Interviewer: What is the target, and where does the binder sit?

Designer: It is a DUF2007 domain-containing protein from Bacteroidota, possibly just one domain. The binder, a nanobody, covers a strand and neighbouring helices and loops. Structures and outcomes alike are predictions, with no measured affinities behind them.

Interviewer: The target sequence is MKDWTIVYKASISSRAEIVKGVLKDRDIEAVIVNKKDSTVHISHGQIEVLVPNDHLLKAIKIVKDDITFE

The starting nanobody, numbered sequentially rather than by an antibody scheme, is QVQLVESGGGSVQAGGSLRLSCAASGQTSSIDIYGWFRQAPGKEREGVAALNTNDGRTYYADSVKGRFTVSLDNAKNTVYLQMNSLKPEDTALYYCAALILDSPDSPDGDGKTYWGQGTQVTVSA

Predicted complex (target, then binder):
Amino acid sequence: MKDWTIVYKASISSRAEIVKGVLKDRDIEAVIVNKKDSTVHISHGQIEVLVPNDHLLKAIKIVKDDITFE
Amino acid sequence: QVQLVESGGGSVQAGGSLRLSCAASGQTSSIDIYGWFRQAPGKEREGVAALNTNDGRTYYADSVKGRFTVSLDNAKNTVYLQMNSLKPEDTALYYCAALILDSPDSPDGDGKTYWGQGTQVTVSA
């Protein structure tokens, strides 16, 4: 099963870890891919949180409804 | 910023069909995923369908697979939900969602999710 989709991008790793934790608390496995290892940072959202496609719809709702940063 | 406006809701008899539309405006070229969600009275909002704009892949809830089809018209920035073989349990307020993974409007560059106001679908037995 290789079908994963990005549901969140963050510039701060602690935010990505919070998103992963919230998804895990709702039984959604999530992985973090840190794009800061690239030689050029030309976009916002350098750290990606990915979920399996089977959980994509639920994950989108959770990211919208349950996660707030200052 | 993205604005989403749903339309096409209404009342139909079981076995009927409806097509919902969601017109997106604003920074629409940045939208990575369109989604359709629904909320029936007394229930949580649940995912129905999603479309990845980069590769055209689609995803469906098990309860609607084979009956619903999500599609995108890039020229009109409009995502559709074709609903066939409708059942009374499909009755709900249907919402369009847009996920932008890289939002230039955020100081931290964090992604954004935008929601429409919803369109009602009622399926009578």
């Amino acid at each position: 099963m290789k079908d994963w989709t990005i549901v969140y991008k963050a510039s701060i790793s602690s935010r990505a870890e919070i998103v992963k934790g919230v998804l895990k608390d709702r039984d959604i496995e999530a992985v973090i891919v840190n794009k800061k290892d690239s030689t050029v940072h030309i976009s916002h959202g350098q750290i990606e949180v990915l979920v399996p496609n089977d959980h994509l719809l639920k994950a989108i709702k959770i990211v919208k409804d349950d996660i707030t940063f200052e | 910023q993205v604005q989403l406006v749903e339309s096409g809701g209404g009342s139909v008899q079981a076995g009927g069909s409806l097509r919902l539309s969601c017109a997106a405006s604003g920074q629409t070229s940045s939208i990575d995923i369109y989604g359709w969600f629904r909320q029936a009275p007394g229930k949580e909002r649940e995912g129905v369908a999603a479309l990845n704009t980069n590769d055209g892949r689609t995803y469906y809830a098990d309860s609607v697979k084979g009956r619903f089809t999500v599609s995108l018209d890039n020229a009109k920035n409009t995502v559709y939900l074709q609903m066939n073989s409708l059942k009374p349990e499909d009755t709900a307020l249907y919402y369009c969602a847009a996920l932008i993974l890289d939002s230039p409007d955020s100081p931290d560059g964090d992604g954004k999710t935008y929601w429409g106001q919803g369109t009602q679908v009622t399926v009578s037995a």

Each variant is compared with its parent, the best design so far. In the binder's CDR2, Arg57 forms a salt bridge with target Asp3, while CDR3's Gly111 grazes target Tyr8 and Lys9. Do p.Arg57His and p.Gly111Arg make a stronger predicted partner?

Designer: No, a weaker one, with no reliable pose. Losing the salt bridge or bringing a positive charge near Lys9 could each be responsible.

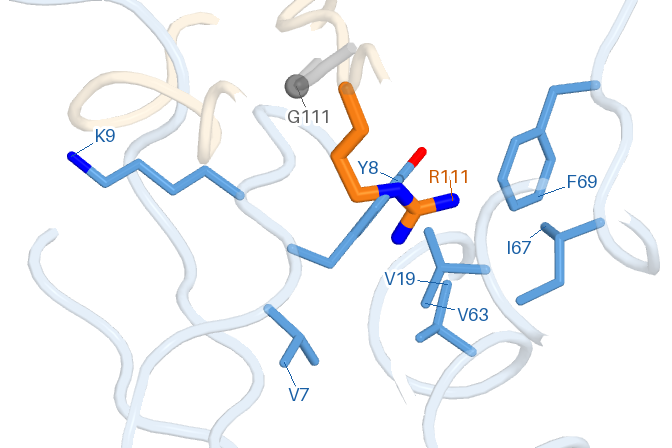
p.Gly111Arg overlaid on the parent's pose near target Tyr8 and Lys9, with the old residue gray, the new orange and the target's blue. Throughout, dashed lines are the polar contacts of just the one model drawn; the text counts only contacts that most of the models share.

Interviewer: CDR2's Asn52 just brushes target Thr5. Does p.Asn52His help or harm predicted binding?

Designer: It harms it, and no convincing complex forms. The ring may fit poorly, but so faint a contact explains little.

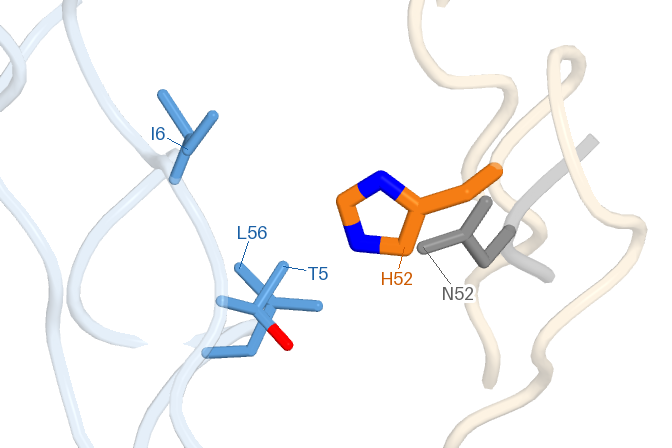
p.Asn52His with target Thr5, Ile6 and Leu56.

Interviewer: CDR2's Ala50 lightly touches target Leu56 and Leu57. CDR3's Asp110 packs against and hydrogen-bonds to target Tyr8, and pairs with target Arg15. Do p.Ala50Trp and p.Asp110Tyr improve predicted affinity?

Designer: No, it drops, and the pose becomes uncertain. Tryptophan may crowd the leucines, and tyrosine cannot form the salt bridge.

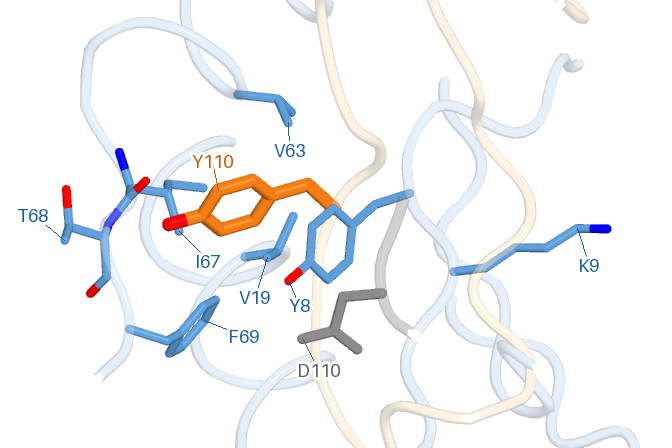
p.Asp110Tyr overlaid on the parent's pose near target Tyr8 and Lys9.

Interviewer: CDR3's Leu101 rests on target Ile6, Val7 and Lys9. Does modelled binding survive p.Leu101Trp?

Designer: Yes, intact, though the parent stays. Tryptophan gives up Val7 but hydrogen-bonds to the Ile6 backbone, apparently an even trade.

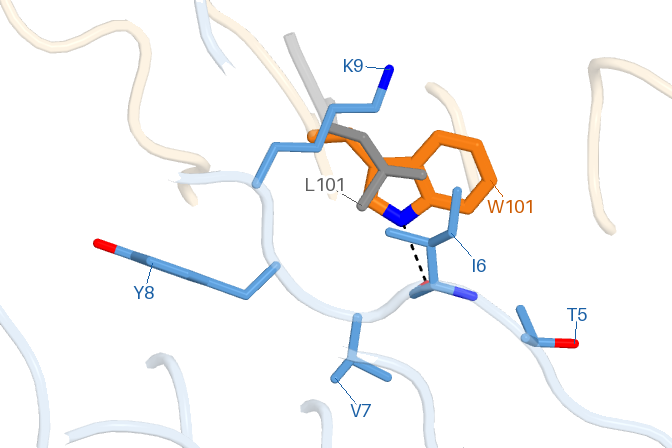
p.Leu101Trp with the target strand from Thr5 to Lys9.

Interviewer: Back to binder Asp110, partner of target Tyr8 and Arg15. What does p.Asp110Pro alone do to predicted affinity?

Designer: It lowers it, leaving no dependable pose. Like tyrosine, proline lacks the negative charge that suits Arg15, and it may also distort the loop.

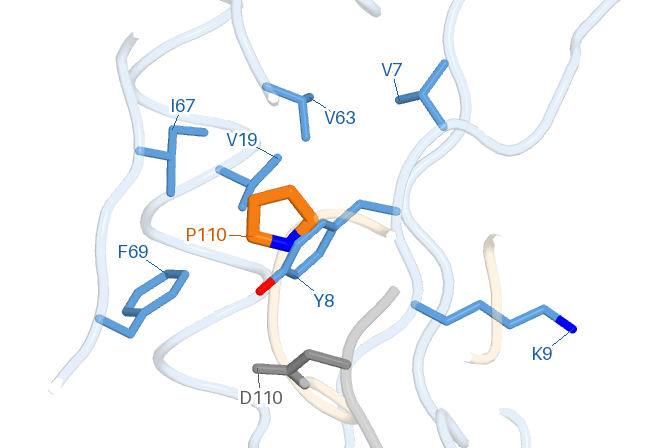
p.Asp110Pro overlaid on the parent's pose near target Val7, Tyr8 and Lys9.

Interviewer: Binder Ala50 and Gly111 only skim the target's leucines and strand, respectively. Do p.Ala50Leu and p.Gly111Trp give a stronger modelled partner?

Designer: No, a weaker one, again without a settled pose. Either larger side chain might be short of room.

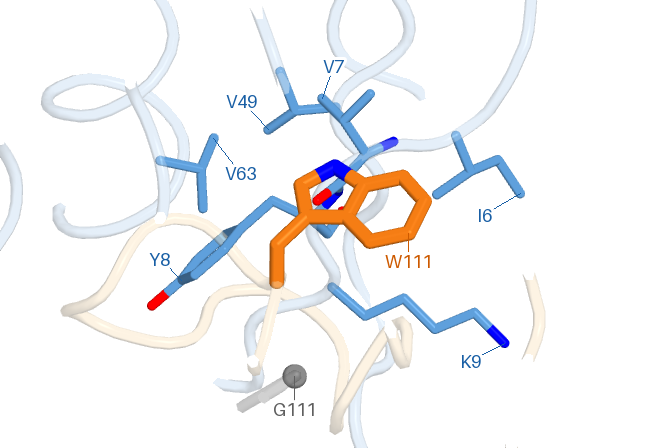
p.Gly111Trp overlaid on the parent's pose near target Val7, Tyr8 and Lys9.

Interviewer: CDR2's Tyr59 hydrogen-bonds to target Asn53 and leans on it and Leu56. Binder Gly111 still grazes the strand. Do p.Tyr59Glu and p.Gly111Ser help or harm?

Designer: They help predicted binding, and this variant becomes the parent. Glu59 keeps only the packing on Asn53. Ser111 lies against Tyr8 and bonds to the Lys9 backbone through both its own backbone and its hydroxyl, while binder Asp108 stops packing on target Arg15. A small polar residue plausibly fastens CDR3 to the strand, though neither substitution is tested alone.

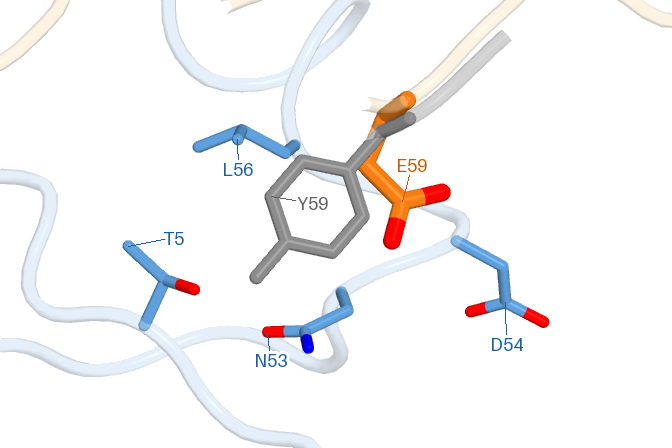
p.Tyr59Glu with target Asn53, Asp54 and Leu56.

Interviewer: CDR3's Pro107 has no lasting target contact. Does p.Pro107Asp improve computed affinity?

Designer: No, it holds steady, so proline stays. Aspartate finds no partner either, and probably faces solvent.

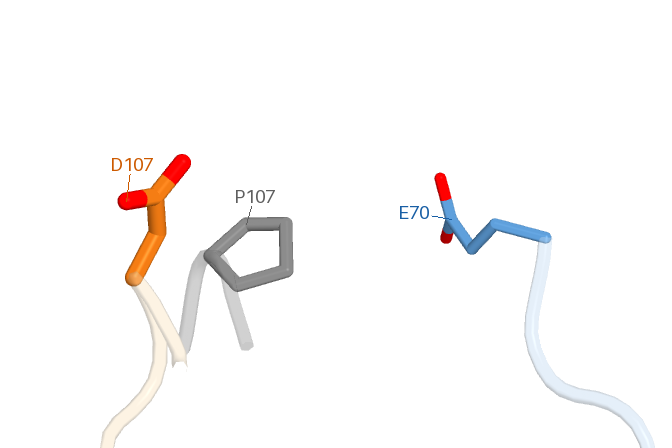
p.Pro107Asp with target Glu70.

Interviewer: CDR3's Lys112 also lacks a stable contact. Does predicted binding survive p.Lys112Ala?

Designer: Yes, and it improves, giving a new parent. Alanine makes no steady contact itself. However, binder Arg57 gains hydrogen bonds to target Thr5 and Asn53, and binder Asp102 a salt bridge to target Lys9, while binder Asp108 loses its backbone bond to target Ser11. The effect looks indirect, perhaps through loop shape or reduced positive charge.

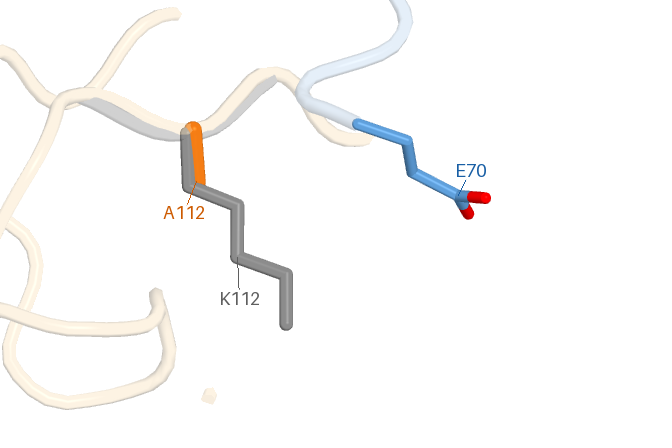
p.Lys112Ala with target Glu70.

Interviewer: CDR3's Leu99 sits on target Val7, and binder Ser111 holds the target's Lys9 backbone. What do p.Leu99Ile and p.Ser111Arg do to expected affinity?

Designer: They lower it sharply, and no credible pose remains. Both variants with Arg111 fare badly, which suggests it is unsuitable, but isoleucine's different branching could contribute here.

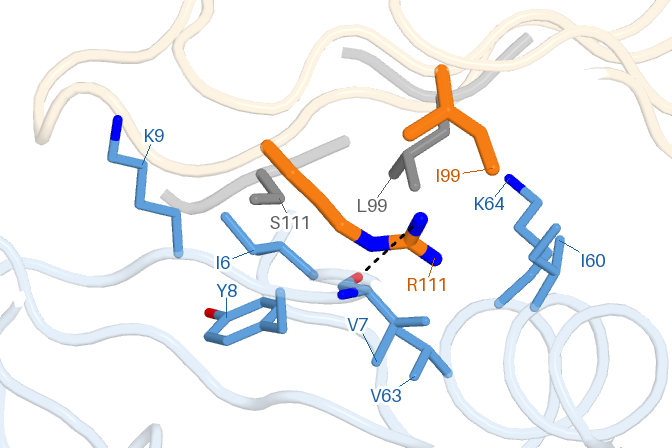
p.Ser111Arg and p.Leu99Ile with target Val7, Tyr8, Lys9 and Ile60.

Interviewer: Binder Pro107 still has no steady contact. Does p.Pro107Gly make a stronger predicted partner?

Designer: No, an equivalent one, and it isn't kept. Glycine also stays clear of the target, so proline's rigidity seems dispensable.

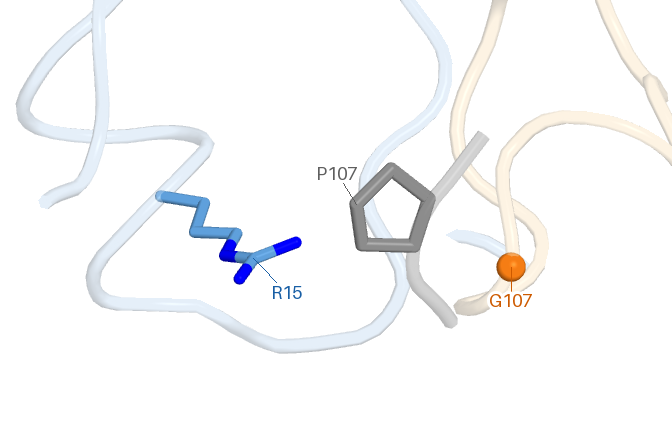
p.Pro107Gly with target Arg15.

Interviewer: CDR3's Thr113 packs on target Lys64 and makes a backbone hydrogen bond to it. Does p.Thr113Gln help or harm modelled binding?

Designer: It helps greatly, and is carried forward. Glutamine still packs on Lys64 but now hydrogen-bonds to the backbone of target Ile60. Its longer reach probably anchors CDR3 to that helix, outweighing lost contacts between binder Arg57 and target Asn53, and binder Leu101 and target Val7.

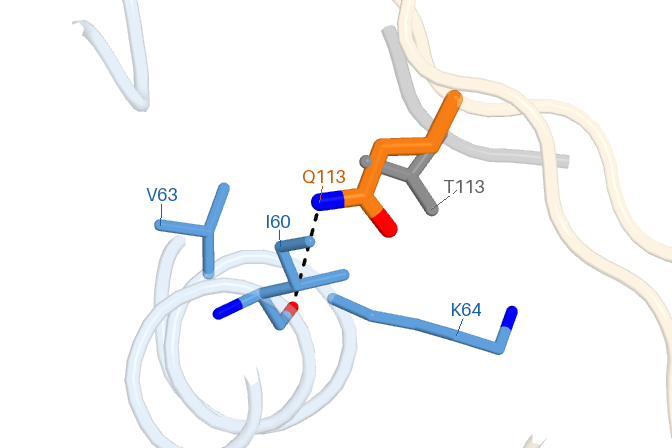
p.Thr113Gln with target Ile60, Val63 and Lys64.

Interviewer: Binder Glu59 now rests on target Asn53 and Asp54, and binder Ser111 grips the target's Lys9 backbone. Do p.Glu59Asn and p.Ser111Tyr improve predicted affinity?

Designer: No, it drops. Asn59 hydrogen-bonds to Asn53 and touches target Leu57. Tyr111 packs on target Tyr8 and Val63 and bonds to the Val7 backbone, but lets go of Lys9, as does binder Asp102. The loosened hold on Lys9 may be the cost, although Asn59 could share the blame.

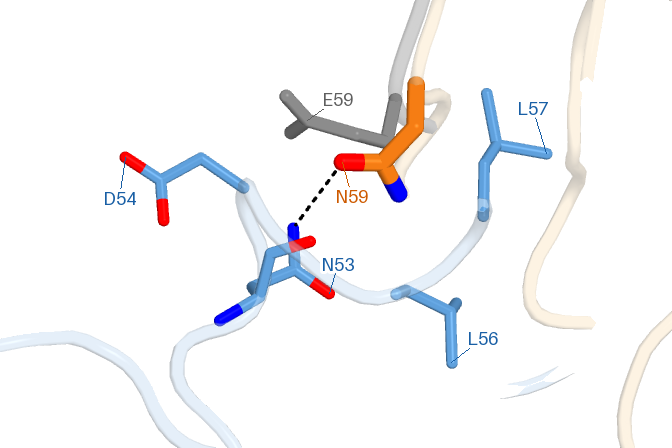
p.Glu59Asn with target Asn53, Asp54, Leu56 and Leu57.

Interviewer: In CDR3, Asp102 forms a salt bridge with target Lys9, and Asp108 with target Arg15. Does computed binding survive p.Asp102Glu and p.Asp108Asn?

Designer: Yes, intact, and the parent stands. Glu102 keeps its bridge, while Asn108 loses its own and only brushes target Ser11, His44 and Gly45. The charge at 108 appears expendable.

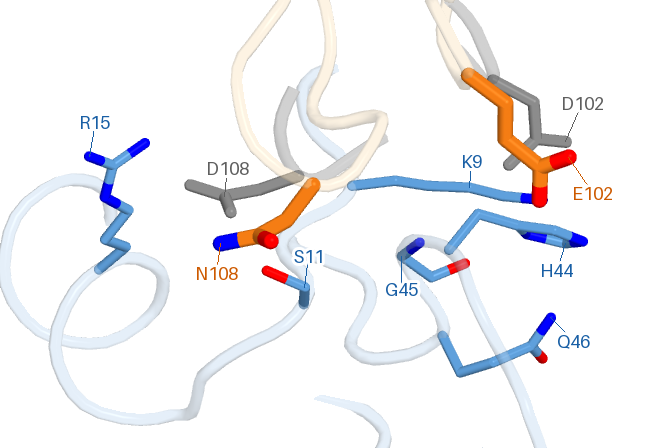
p.Asp102Glu and p.Asp108Asn with target Lys9, Ser11, Arg15 and His44.

Interviewer: Binder Asp102 still pairs with target Lys9, and CDR3's Ser106 has no regular contact. What do p.Asp102Ala and p.Ser106Asp do to predicted affinity?

Designer: They raise it, and both are kept. Ala102 hardly reaches Lys9, and Asp106 has no steady partner. Instead, the backbones of binder Pro107 and Gly109 hydrogen-bond to Lys9, and Ser111 shifts its packing there from Tyr8. Binder Leu101 leaves Lys9, and Asp108 loses its bridge to Arg15. The loop seems to resettle around the lysine, but I can't credit either substitution alone.

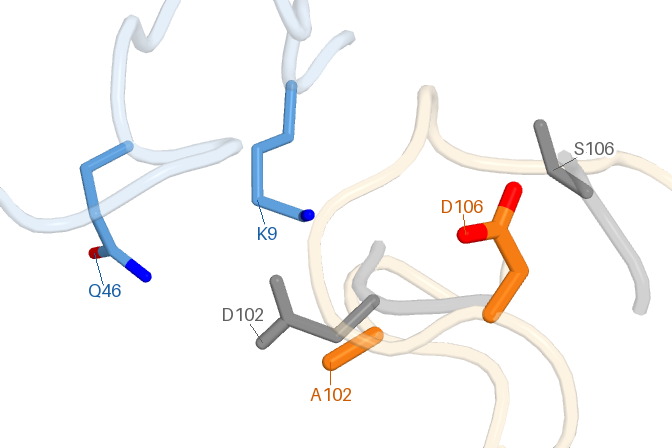
p.Asp102Ala and p.Ser106Asp with target Lys9 and Gln46.

Interviewer: Binder Leu101 now packs only on target Ile6. Does p.Leu101Phe make a stronger predicted partner?

Designer: No, an equivalent one, so leucine stays. Phenylalanine adds packing on target Val7 and Lys9, plus a backbone bond to Lys9. But binder Leu99 moves from Val7 to target Ile60, and binder Glu44 stops packing on target Lys61. As with tryptophan, gains and losses seem to cancel.

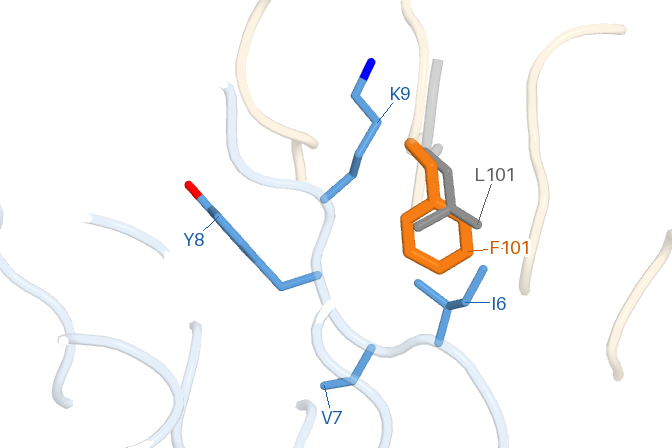
p.Leu101Phe with target Ile6, Val7, Tyr8 and Lys9.

Interviewer: Which design comes out best overall?

Designer: The one carrying p.Tyr59Glu, p.Asp102Ala, p.Ser106Asp, p.Gly111Ser, p.Lys112Ala and p.Thr113Gln. It has a confidently modelled interface and is predicted to bind far better than the start. Its sequence is QVQLVESGGGSVQAGGSLRLSCAASGQTSSIDIYGWFRQAPGKEREGVAALNTNDGRTEYADSVKGRFTVSLDNAKNTVYLQMNSLKPEDTALYYCAALILASPDDPDGDSAQYWGQGTQVTVSA

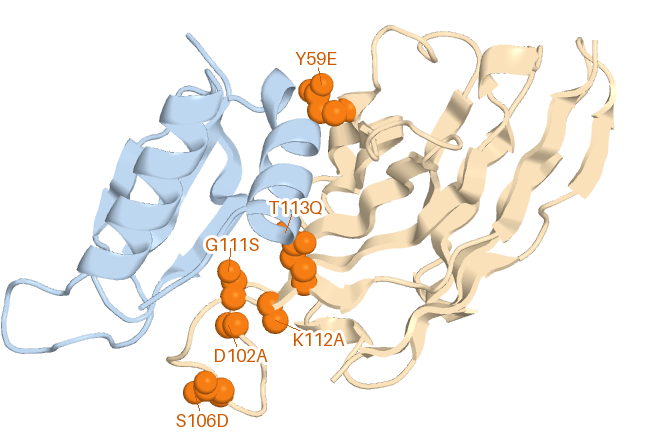
The final complex, with the target pale blue, the binder pale orange and side chains differing from the start as orange spheres.

Interviewer: What does this target want from a binder?

Designer: The predictions favor a CDR3 hydrogen-bonded to both strand and helix. That means small, polar Ser111 against the target's Lys9 backbone, Asp110 engaging target Tyr8, Ser11 and Arg15, and Gln113 reaching the target's Ile60 backbone.

Hydrophobic side chains fill in around them: binder Leu99 and Leu101 on target Val7 and Ile6, and binder Ile33, Phe37 and Ala50 on the patch formed by target Leu56, Leu57 and Ile60. At the edges, binder Glu59 meets target Asn53, Glu44 pairs with target Lys61, and Trp115 rests on target Lys64. Binder position 112 does better with alanine than lysine, while 101 accepts aromatic rings without gain.

The predictions argue against replacing binder Asp110 or putting histidine at 52. They also discourage bulky residues at 50 and 111, though those appear only alongside other substitutions. And not every salt bridge needs protecting, since the best design does without those from binder positions 102 and 108.